# An antibody Fv against the helices and charged loop of cytochrome b-c1 subunit 6

This site posed a problem of mixed chemistry: its helices exposed aromatic and aliphatic side chains right beside a loop crowded with charges. A binder had to cover the greasy surface without leaving the neighboring polar groups buried and unpaired. The target was mitochondrial cytochrome b-c1 complex subunit 6 from Saccharomycetales, and the binder was an antibody Fv. All structures and binding effects described here came from computation, not from measurement.

Target sequence: MREECEKSESCHGYVHHFQECVERVQKEQEEEDYAHKAYKEDCVEEFFHLQHCINDCVAPKLFYKLK

Starting Fv: VH: QVQLVQSGAEVKKPGSSVKVSCKASGGSDGYYSIGWVRQAPGQGLEWVGSVIVDLGITNYARKFQGRVTITADKSSNIAYMELTSLRFEDTAVYYCARNDLESPNGPPGHVNFALEVWGQGTTVTVSS VL: QSALTQPPSASGSPGQSVTISCTGTYNDIGRYNYVSWYQQHAGKVPKLMIFEVSKRPSGVPDRFSGSKSGNTASLTVSGLQAEDEADYYCSSLTSGIISFVFGGGTKLTVL

Predicted structure:
């Protein structure tokens, strides 16, 4: 059920944005001076958006199963 | 109620590899991660890395980057941590722990970033 | 080597209150409210005592409380009891892809 929603038209973009954030953070972590950076990117907001979309997608499918 | 049961103790030689398993029973439909935390004798807790199970996305502490591989099989509910090129200082208890990224007991969409459920630990001893 | 700084020890007598500090950076503590605290008795696995700075899981007594100001989080144990003697670790969500960091731990002794 969650896998269907991850591939859905409404949520696929959020999966992609989270994966792009992952790639950016991994690349940032390779920088020689990374440990000393005052600001370091994270993927918390991208994950919240993904999770919100998935929850909206899953909820209607669960209601049909509770009948 | 989620329970995590880990594989048994391992004795390994320097330069070899170890693969520890973590089997989950129970759990929710939400996203979750399985994290790995180690504790050397007489020392504190040290985060090794984690995997977001359904997405297969891993994140490793910089200290372990290049030596650790964390995987999960959603269908069997087993996560694994493999640590290669073992050294004497890798002697530790290795815990798996579960973070429910969406808490089943909170409001819909509530996110949690804490290690709620811990396995019993797997002692890995690196010895000649 | 730990990213979060805790005092190595703390002590109190039964019935007193003890506060354990946990200091990090903006990236480690100040940015978000995802600090957690773990209790570990000798020879036992860690147990989650506090999450989201100040929330308690079911079954954790309300004499355990947490707070945060700027880049410093605190665990307060009030009404100290002999069973509270353990190691206490703070942990926080830090920069990265949903990454954690731990403090070095505080050994709490009940006198």
């Amino acid at each position: 059920m969650r896998e269907e929603c991850e591939k859905s038209e409404s949520c696929h973009g959020y999966v992609h944005h989270f994966q792009e954030c992952v790639e950016r953070v991994q690349k940032e972590q390779e920088e020689e001076d990374y440990a000393h950076k005052a600001y370091k990117e994270d993927c918390v907001e991208e994950f919240f958006h993904l999770q919100h979309c998935i929850n909206d997608c899953v909820a209607p499918k669960l209601f049909y199963k509770l009948k | 109620q989620v329970q995590l049961v880990q594989s048994g103790a391992e004795v390994k030689k320097p330069g070899s590899s170890v693969k520890v398993s973590c089997k989950a029973s129970g759990g929710s439909d939400g996203y979750y991660s399985i994290g790995w935390v180690r504790q050397a004798p007489g020392q504190g807790l040290e985060w090794v890395g984690s995997v977001i199970v359904d997405l297969g996305i891993t994140n490793y502490a910089r200290k372990f980057q290049g030596r650790v591989t964390i995987t999960a099989d959603k269908s069997s509910n087993i996560a694994y941590m493999e640590l290669t090129s073992l050294r004497f200082e890798d002697t530790a208890v290795y815990y798996c722990a579960r973070n429910d990224l969406e808490s089943p007991n909170g409001p819909p969409g509530h996110v949690n970033f804490a290690l709620e459920v811990w396995g019993q630990g797997t002692t890995v001893t690196v010895s000649s | 080597q730990s990213a979060l700084t805790q005092p190595p020890s703390a002590s109190g007598s039964p019935g007193q209150s003890v506060t354990i500090s946990c200091t990090g950076t903006y990236n480690d503590i100040g940015r978000y409210n995802y600090v957690s605290w773990y209790q570990q008795h000798a020879g036992k696995v860690p147990k989650l005592m506090i999450f989201e700075v100040s929330k308690r899981p079911s079954g954790v007594p309300d004499r355990f409380s947490g707070s945060k100001s700027g880049n410093t989080a605190s665990l307060t144990v009030s009404g100290l009891q002999a069973e509270d003697e353990a190691d206490y670790y703070c942990s926080s969500l830090t920069s990265g892809i949903i990454s954690f960091v731990f403090g070095g731990g505080t050994k709490l002794t009940v006198l």

Numbering runs sequentially along each chain, not by an antibody scheme. H: and L: mark the binder's heavy and light chains, and residues without a prefix belong to the target. Each mutant was made from the baseline, the best design up to that point, and compared with it.

At the start, CDR-H1 lay by R2, CDR-H2 covered F18, and CDR-H3 met F47, F48 and Q51. CDR-L1 held the loop from A38 to D42, while CDR-L3 reached between that loop and the helix bearing V22 and V25.

## CDR-H3 and CDR-L3

Following H:S103→D, H:G109→D and L:T94→S, the binder was predicted to bind about as tightly as the baseline. Positions H:103 and L:94 had no stable contact before or after, and H:D109 only grazed the helix from F48 to N55. Elsewhere, the H:T58 backbone gained a hydrogen bond to Q26, while H:D54 lost its salt bridge to R2 and L:I98 left F47. The starting design remained the baseline.

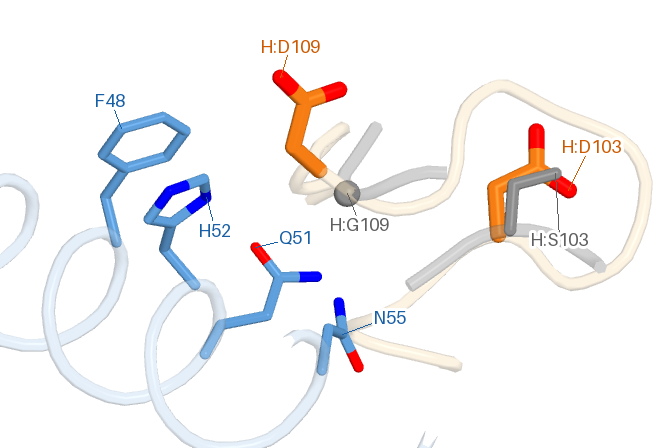
H:G109→D and H:S103→D are shown with F48, Q51, H52 and N55, with old side chains gray, new ones orange and target residues blue. Only one of the repeated predictions is pictured each time, with dashes for its possible hydrogen bonds; only those that persist from model to model count as bonds in the text.

With H:I57→W, H:V111→Y and L:G96→H, binding was expected to fall sharply. H:I57 had rested against F18 and V22, H:V111 against F48, and L:G96 had made a backbone-to-backbone hydrogen bond with E41. The mutant could not be placed reliably, so its contacts were unknown. Three larger rings at close-fitting positions suggested crowding, though none could be blamed individually.

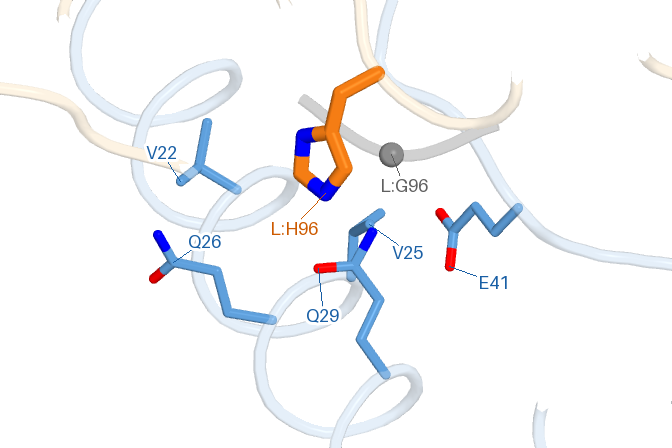
L:G96→H is shown with V22, V25, Q26, Q29 and E41.

The combination of H:E102→F, L:Y32→S and L:S95→N gave a binder modelled as about equal to the baseline. H:F102 traded a hydrogen bond to N55 for contact with F48, while staying against Q51. L:S32 gave up the tyrosine's hold on D42 and V44, and L:N95 left K40 to hydrogen-bond with Y34. Gains and losses may have cancelled, and the mutations were not kept.

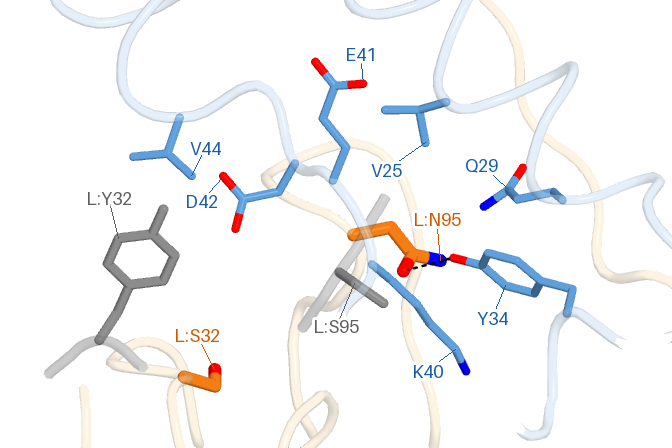
L:S95→N and L:Y32→S are shown with Y34, K40, D42 and V44.

## The charged loop and the F18 patch

Together, H:L55→V, L:N27→K and L:Y32→R were predicted to be unfavorable for binding. The shorter H:V55 no longer reached F18, and L:K27 merely brushed K40, where the asparagine had hydrogen-bonded to the backbone of A38 and K40. L:R32 stayed against V44 and formed salt bridges with D42 and E45. Pairing those charges apparently did not make up for the lost packing and backbone recognition.

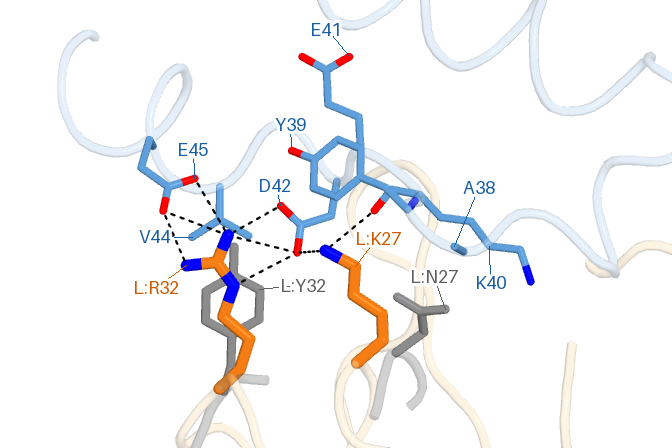
L:N27→K and L:Y32→R are shown with A38, K40, D42, V44 and E45.

After H:L55→M, H:E102→D and L:Y34→F, predicted binding was essentially unchanged. Methionine reached F18 as leucine had, and L:F34 still met F48, suggesting that the tyrosine hydroxyl was dispensable. The shorter H:D102 lost the bond to N55 and most of its contact with Q51. As in the earlier phenylalanine mutant, that bond did not seem essential. The baseline stood.

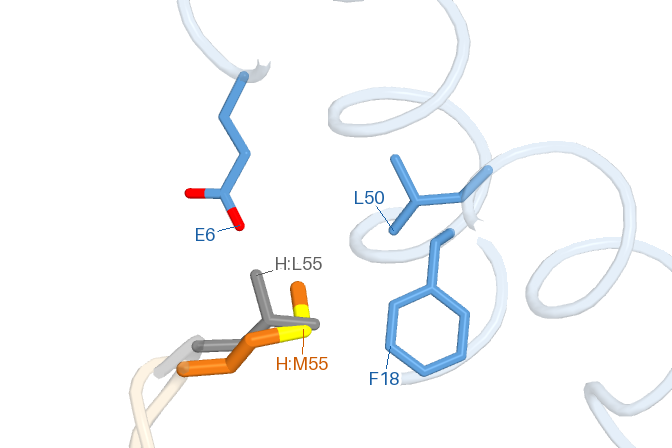
H:L55→M is shown with E6, F18 and L50.

Once H:T58→L and L:G96→K were introduced, binding was expected to decrease. H:T58 had only skimmed Q26, whereas L:G96 had bonded to the E41 backbone, and no trustworthy placement emerged for the mutant. Lysine might have looked like a partner for E41, but the existing interaction was between main chains, where an added side chain could get in the way.

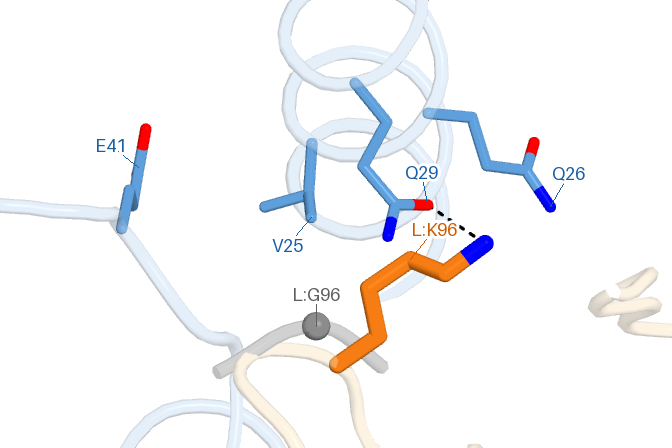
L:G96→K is shown with V25, Q26, Q29 and E41.

The mutant carrying H:D29→F, H:G30→P and L:I97→R was computed to be a looser binder, and its position on the target was uncertain. The H:D29 backbone had bonded to R2, with H:G30 at the edge of that contact, and proline could have reshaped this turn. L:I97 had nestled among F18, V22, V25, Q26 and C43, a largely nonpolar setting likely to suit arginine poorly. Either explanation was possible.

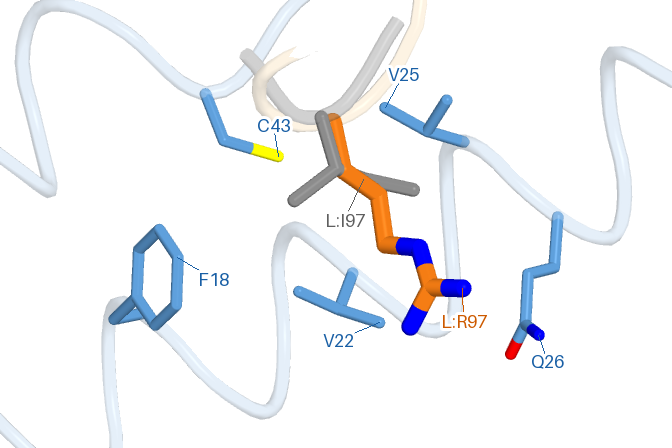
L:I97→R is shown with F18, V22, V25, Q26 and C43.

## Around F48 and K40

The pair H:G109→S and L:S95→Y was predicted to be neutral for binding. H:S109 lost the glycine's faint contact with Q51 and N55. L:Y95 stayed against K40 and extended to Y34, but L:N27 lost its bond to the K40 backbone. This edge seemed to have room for a ring without rewarding it, and the baseline was retained.

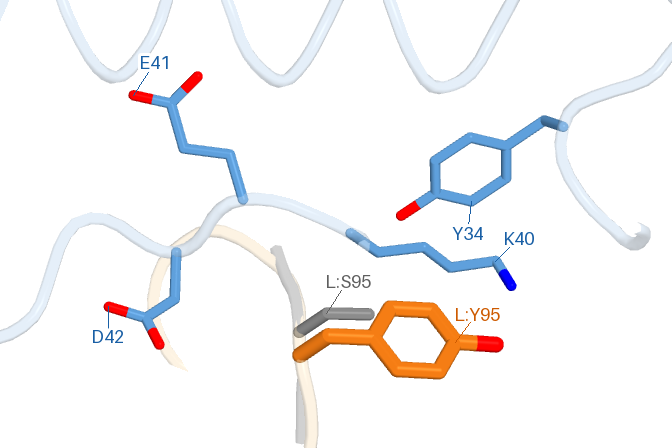
L:S95→Y is shown with Y34, K40, E41 and D42.

Following H:S103→D, H:F113→L and L:T94→S, the binder was predicted to bind less tightly. H:F113 had lain against V44 and F48, and leucine held neither. Contacts with I54, F18 and the K40 backbone also slipped elsewhere, although H:N59 gained a bond to Q29. The other two mutations again made no stable contact and had been tolerated in the first mutant, so the missing ring was the likeliest cause.

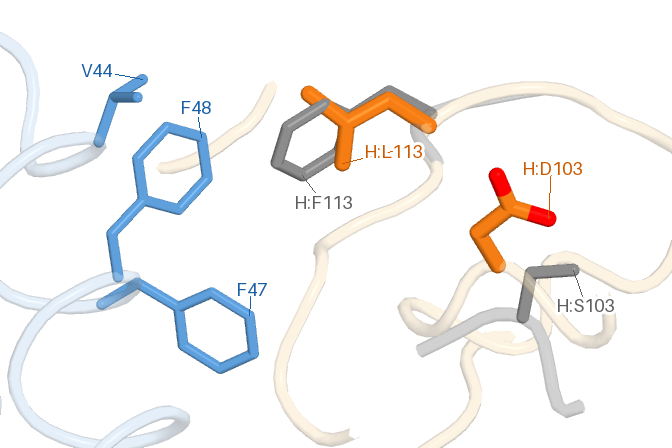
H:F113→L and H:S103→D are shown with V44, F47 and F48.

With H:G109→D, H:N112→T and L:R31→K, binding was expected to increase, and all three entered the baseline. Neither heavy-chain residue made a lasting contact in this model. L:K31 kept the salt bridge to D42 but lost the arginine's contacts with Y39 and the K40 backbone. Around them, L:Y26 settled against Y39, H:P104 met F48 and the H:S103 backbone bonded to Q51, while H:V111 left F48. The benefit may have come from loop rearrangement, since the mutated side chains' own contacts did not explain it.

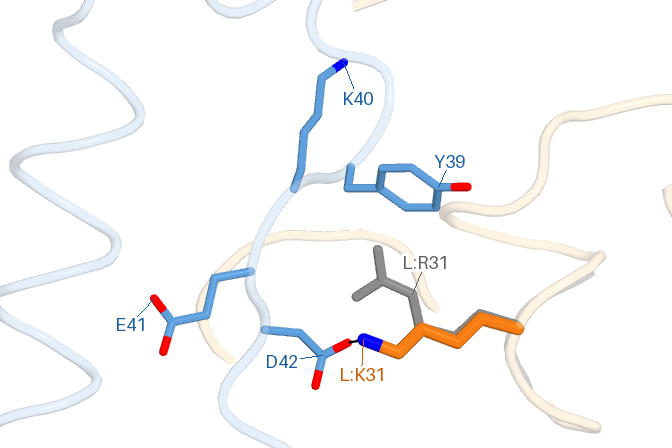
L:R31→K is shown with Y39, K40, E41 and D42.

## The flanks at R2 and D42

The set H:Y31→S, H:D54→E and L:L93→Q yielded a binder modelled as about as tight as the new baseline, in a shifted pose. H:S31 lost the tyrosine's packing against F47 and I54 and its bond to E6, and only grazed R2. H:E54 kept the salt bridge to R2 but approached the like-charged E6, and L:Q93 let go of V44. New CDR-H2 contacts with Q19 and Q26 may have compensated. These mutations were left behind.

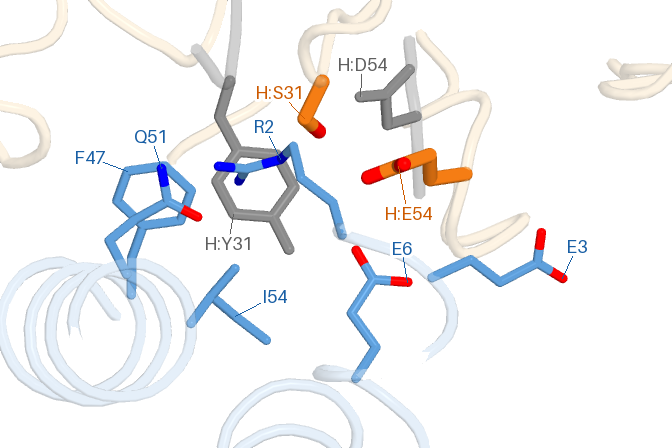
H:Y31→S and H:D54→E are shown with R2, E6, F47 and I54.

H:I52→L and L:Y32→H were together predicted to be favorable, and both were carried forward. Leucine still covered F18, and the smaller histidine ring preserved both the hydrogen bond to D42 and the packing against D42 and V44. The visible change was in CDR-H3, where H:V111 came to rest against F47, F48 and Q51, as H:P104 and H:F113 left F48 and H:S103 lost its bond to Q51. These modest changes in shape may have let the Fv seat better.

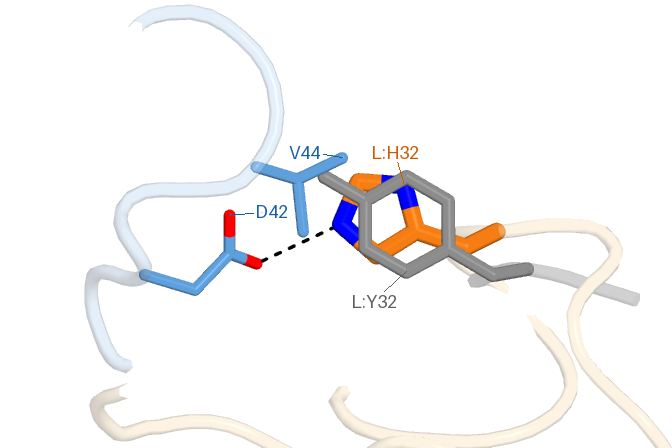
L:Y32→H is shown with D42 and V44.

## The surface from V22 to F47

After H:L101→V, L:G96→R and L:I97→L, the binder was predicted to bind far less tightly, and its pose moved. H:V101 kept F47 but lost the backbone bond to Q51. L:R96 gave up the E41 bond and lay against V25 and Q26, where L:I97 had been, while L:L97 moved over to V44 and F47. H:V111 also lost F47 and F48. The arginine appeared to have displaced the loop tip, although its effect was not isolated.

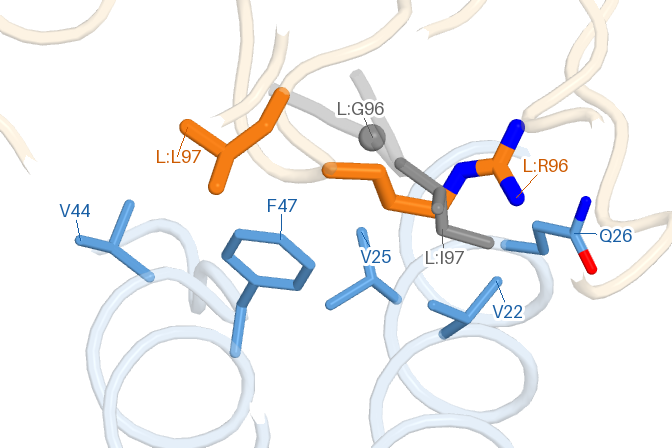
L:I97→L and L:G96→R are shown with V22, V25, Q26, V44 and F47, with the old binder laid onto the new pose.

Once H:N105→D, H:F113→Y and L:I98→L were made, binding was expected to rise, and this mutant became the baseline. H:Y113 kept an aromatic ring against V44, unlike the earlier leucine, while the other two positions stayed out of stable contact. H:E102 regained its bond to N55 and L:I97 regained C43, though H:L101 lost its backbone bond to Q51. No new hydrogen bond from the tyrosine to the target appeared, so the gain was probably indirect.

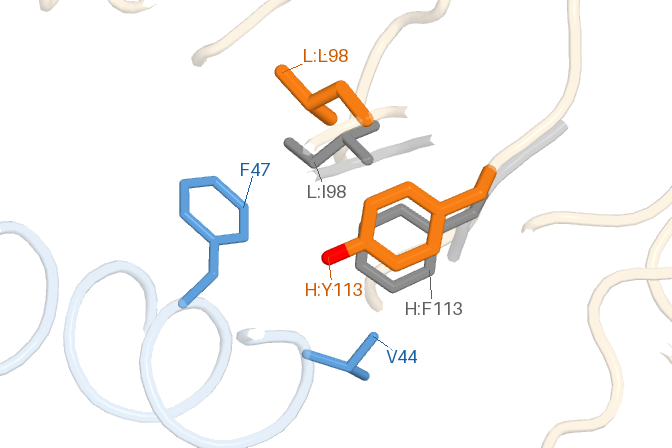
H:F113→Y and L:I98→L are shown with V44 and F47.

The pair L:S95→N and L:I97→F produced a binder computed to be looser than the baseline. L:N95 stayed against K40 but exchanged a bond to its backbone for one to Y34. L:F97 kept V22 and C43 and reached F18 and F47, yet lost V25, and H:N59 lost Q29. Because L:N95 had appeared in a neutral mutant, the ring was the likelier cause, perhaps fitting less well despite its longer reach.

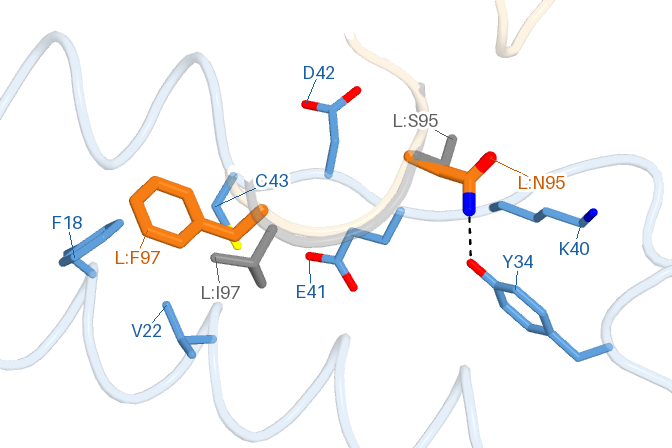
L:I97→F and L:S95→N are shown with F18, V22, Y34, K40, C43 and F47.

L:N27→A, L:H32→Y and L:G96→A were together predicted to be strongly unfavorable. L:A27 lost the asparagine's backbone bonds to A38 and K40 and its packing along the loop, while L:Y32 made the same contacts as histidine. L:A96 lost the E41 bond and met V22 and C43 instead, and the pose shifted, taking H:L55 off F18. Even a methyl group may have been too much at L:96, though the loss of the asparagine could also explain the result.

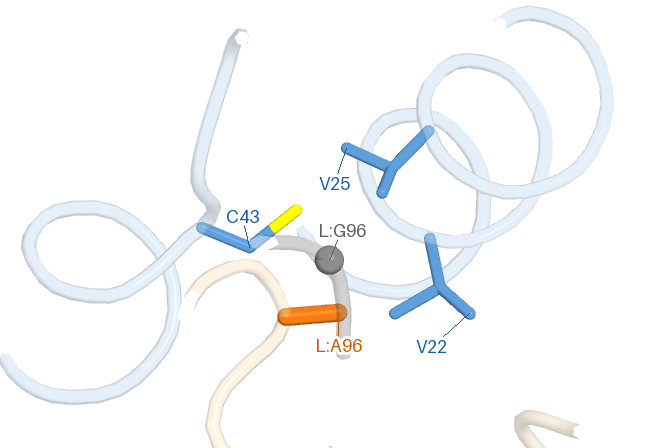
L:G96→A is shown with V22, V25 and C43, with the old binder laid onto the new pose.

## The whole interface

The best design combined H:I52→L, H:N105→D, H:G109→D, H:N112→T, H:F113→Y, L:R31→K, L:Y32→H and L:I98→L. It was predicted to bind far better than the start, with moderate confidence in the modelled interface. In this model H:D109 hydrogen-bonded to H52 and N55, though it lay near the like-charged D56, and L:K31 reached the K40 backbone.

Final Fv: VH: QVQLVQSGAEVKKPGSSVKVSCKASGGSDGYYSIGWVRQAPGQGLEWVGSVLVDLGITNYARKFQGRVTITADKSSNIAYMELTSLRFEDTAVYYCARNDLESPDGPPDHVTYALEVWGQGTTVTVSS VL: QSALTQPPSASGSPGQSVTISCTGTYNDIGKHNYVSWYQQHAGKVPKLMIFEVSKRPSGVPDRFSGSKSGNTASLTVSGLQAEDEADYYCSSLTSGILSFVFGGGTKLTVL

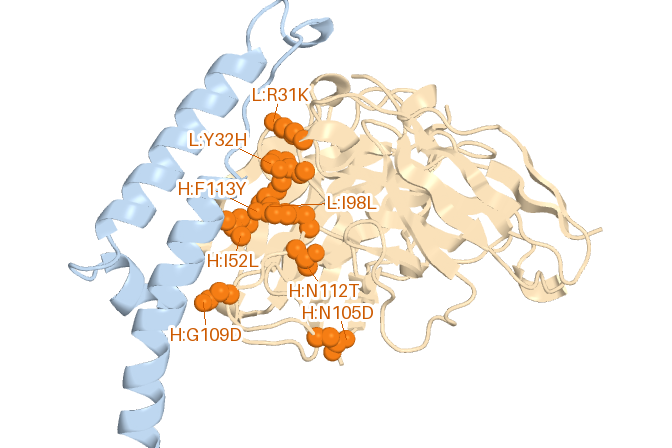
The whole final complex is shown with the target pale blue, the binder pale orange and the side chains that differ from the start as orange spheres.

Because mutations always came in groups, the preferences at single positions remained inferences. On the helices, the predictions favored well-fitted nonpolar side chains: isoleucine at L:97 against V22, V25 and C43, aliphatic residues at H:52, H:55 and H:57 long enough to cover F18, valine at H:111 against F47 and F48, and an aromatic ring at H:113 over V44. Along the charged loop, they favored asparagine at L:27 and glycine at L:96 for backbone hydrogen bonds, with lysine at L:31 and histidine at L:32 facing D42. Positions H:102, H:109 and L:95 were more forgiving.

The predictions argued against replacing L:G96, L:I97 or L:N27, since every mutant that did so fared worse, and against removing the ring at H:113 or trading backbone bonds for extra charge. Overall, they favored keeping these anchors and making modest changes of shape around them.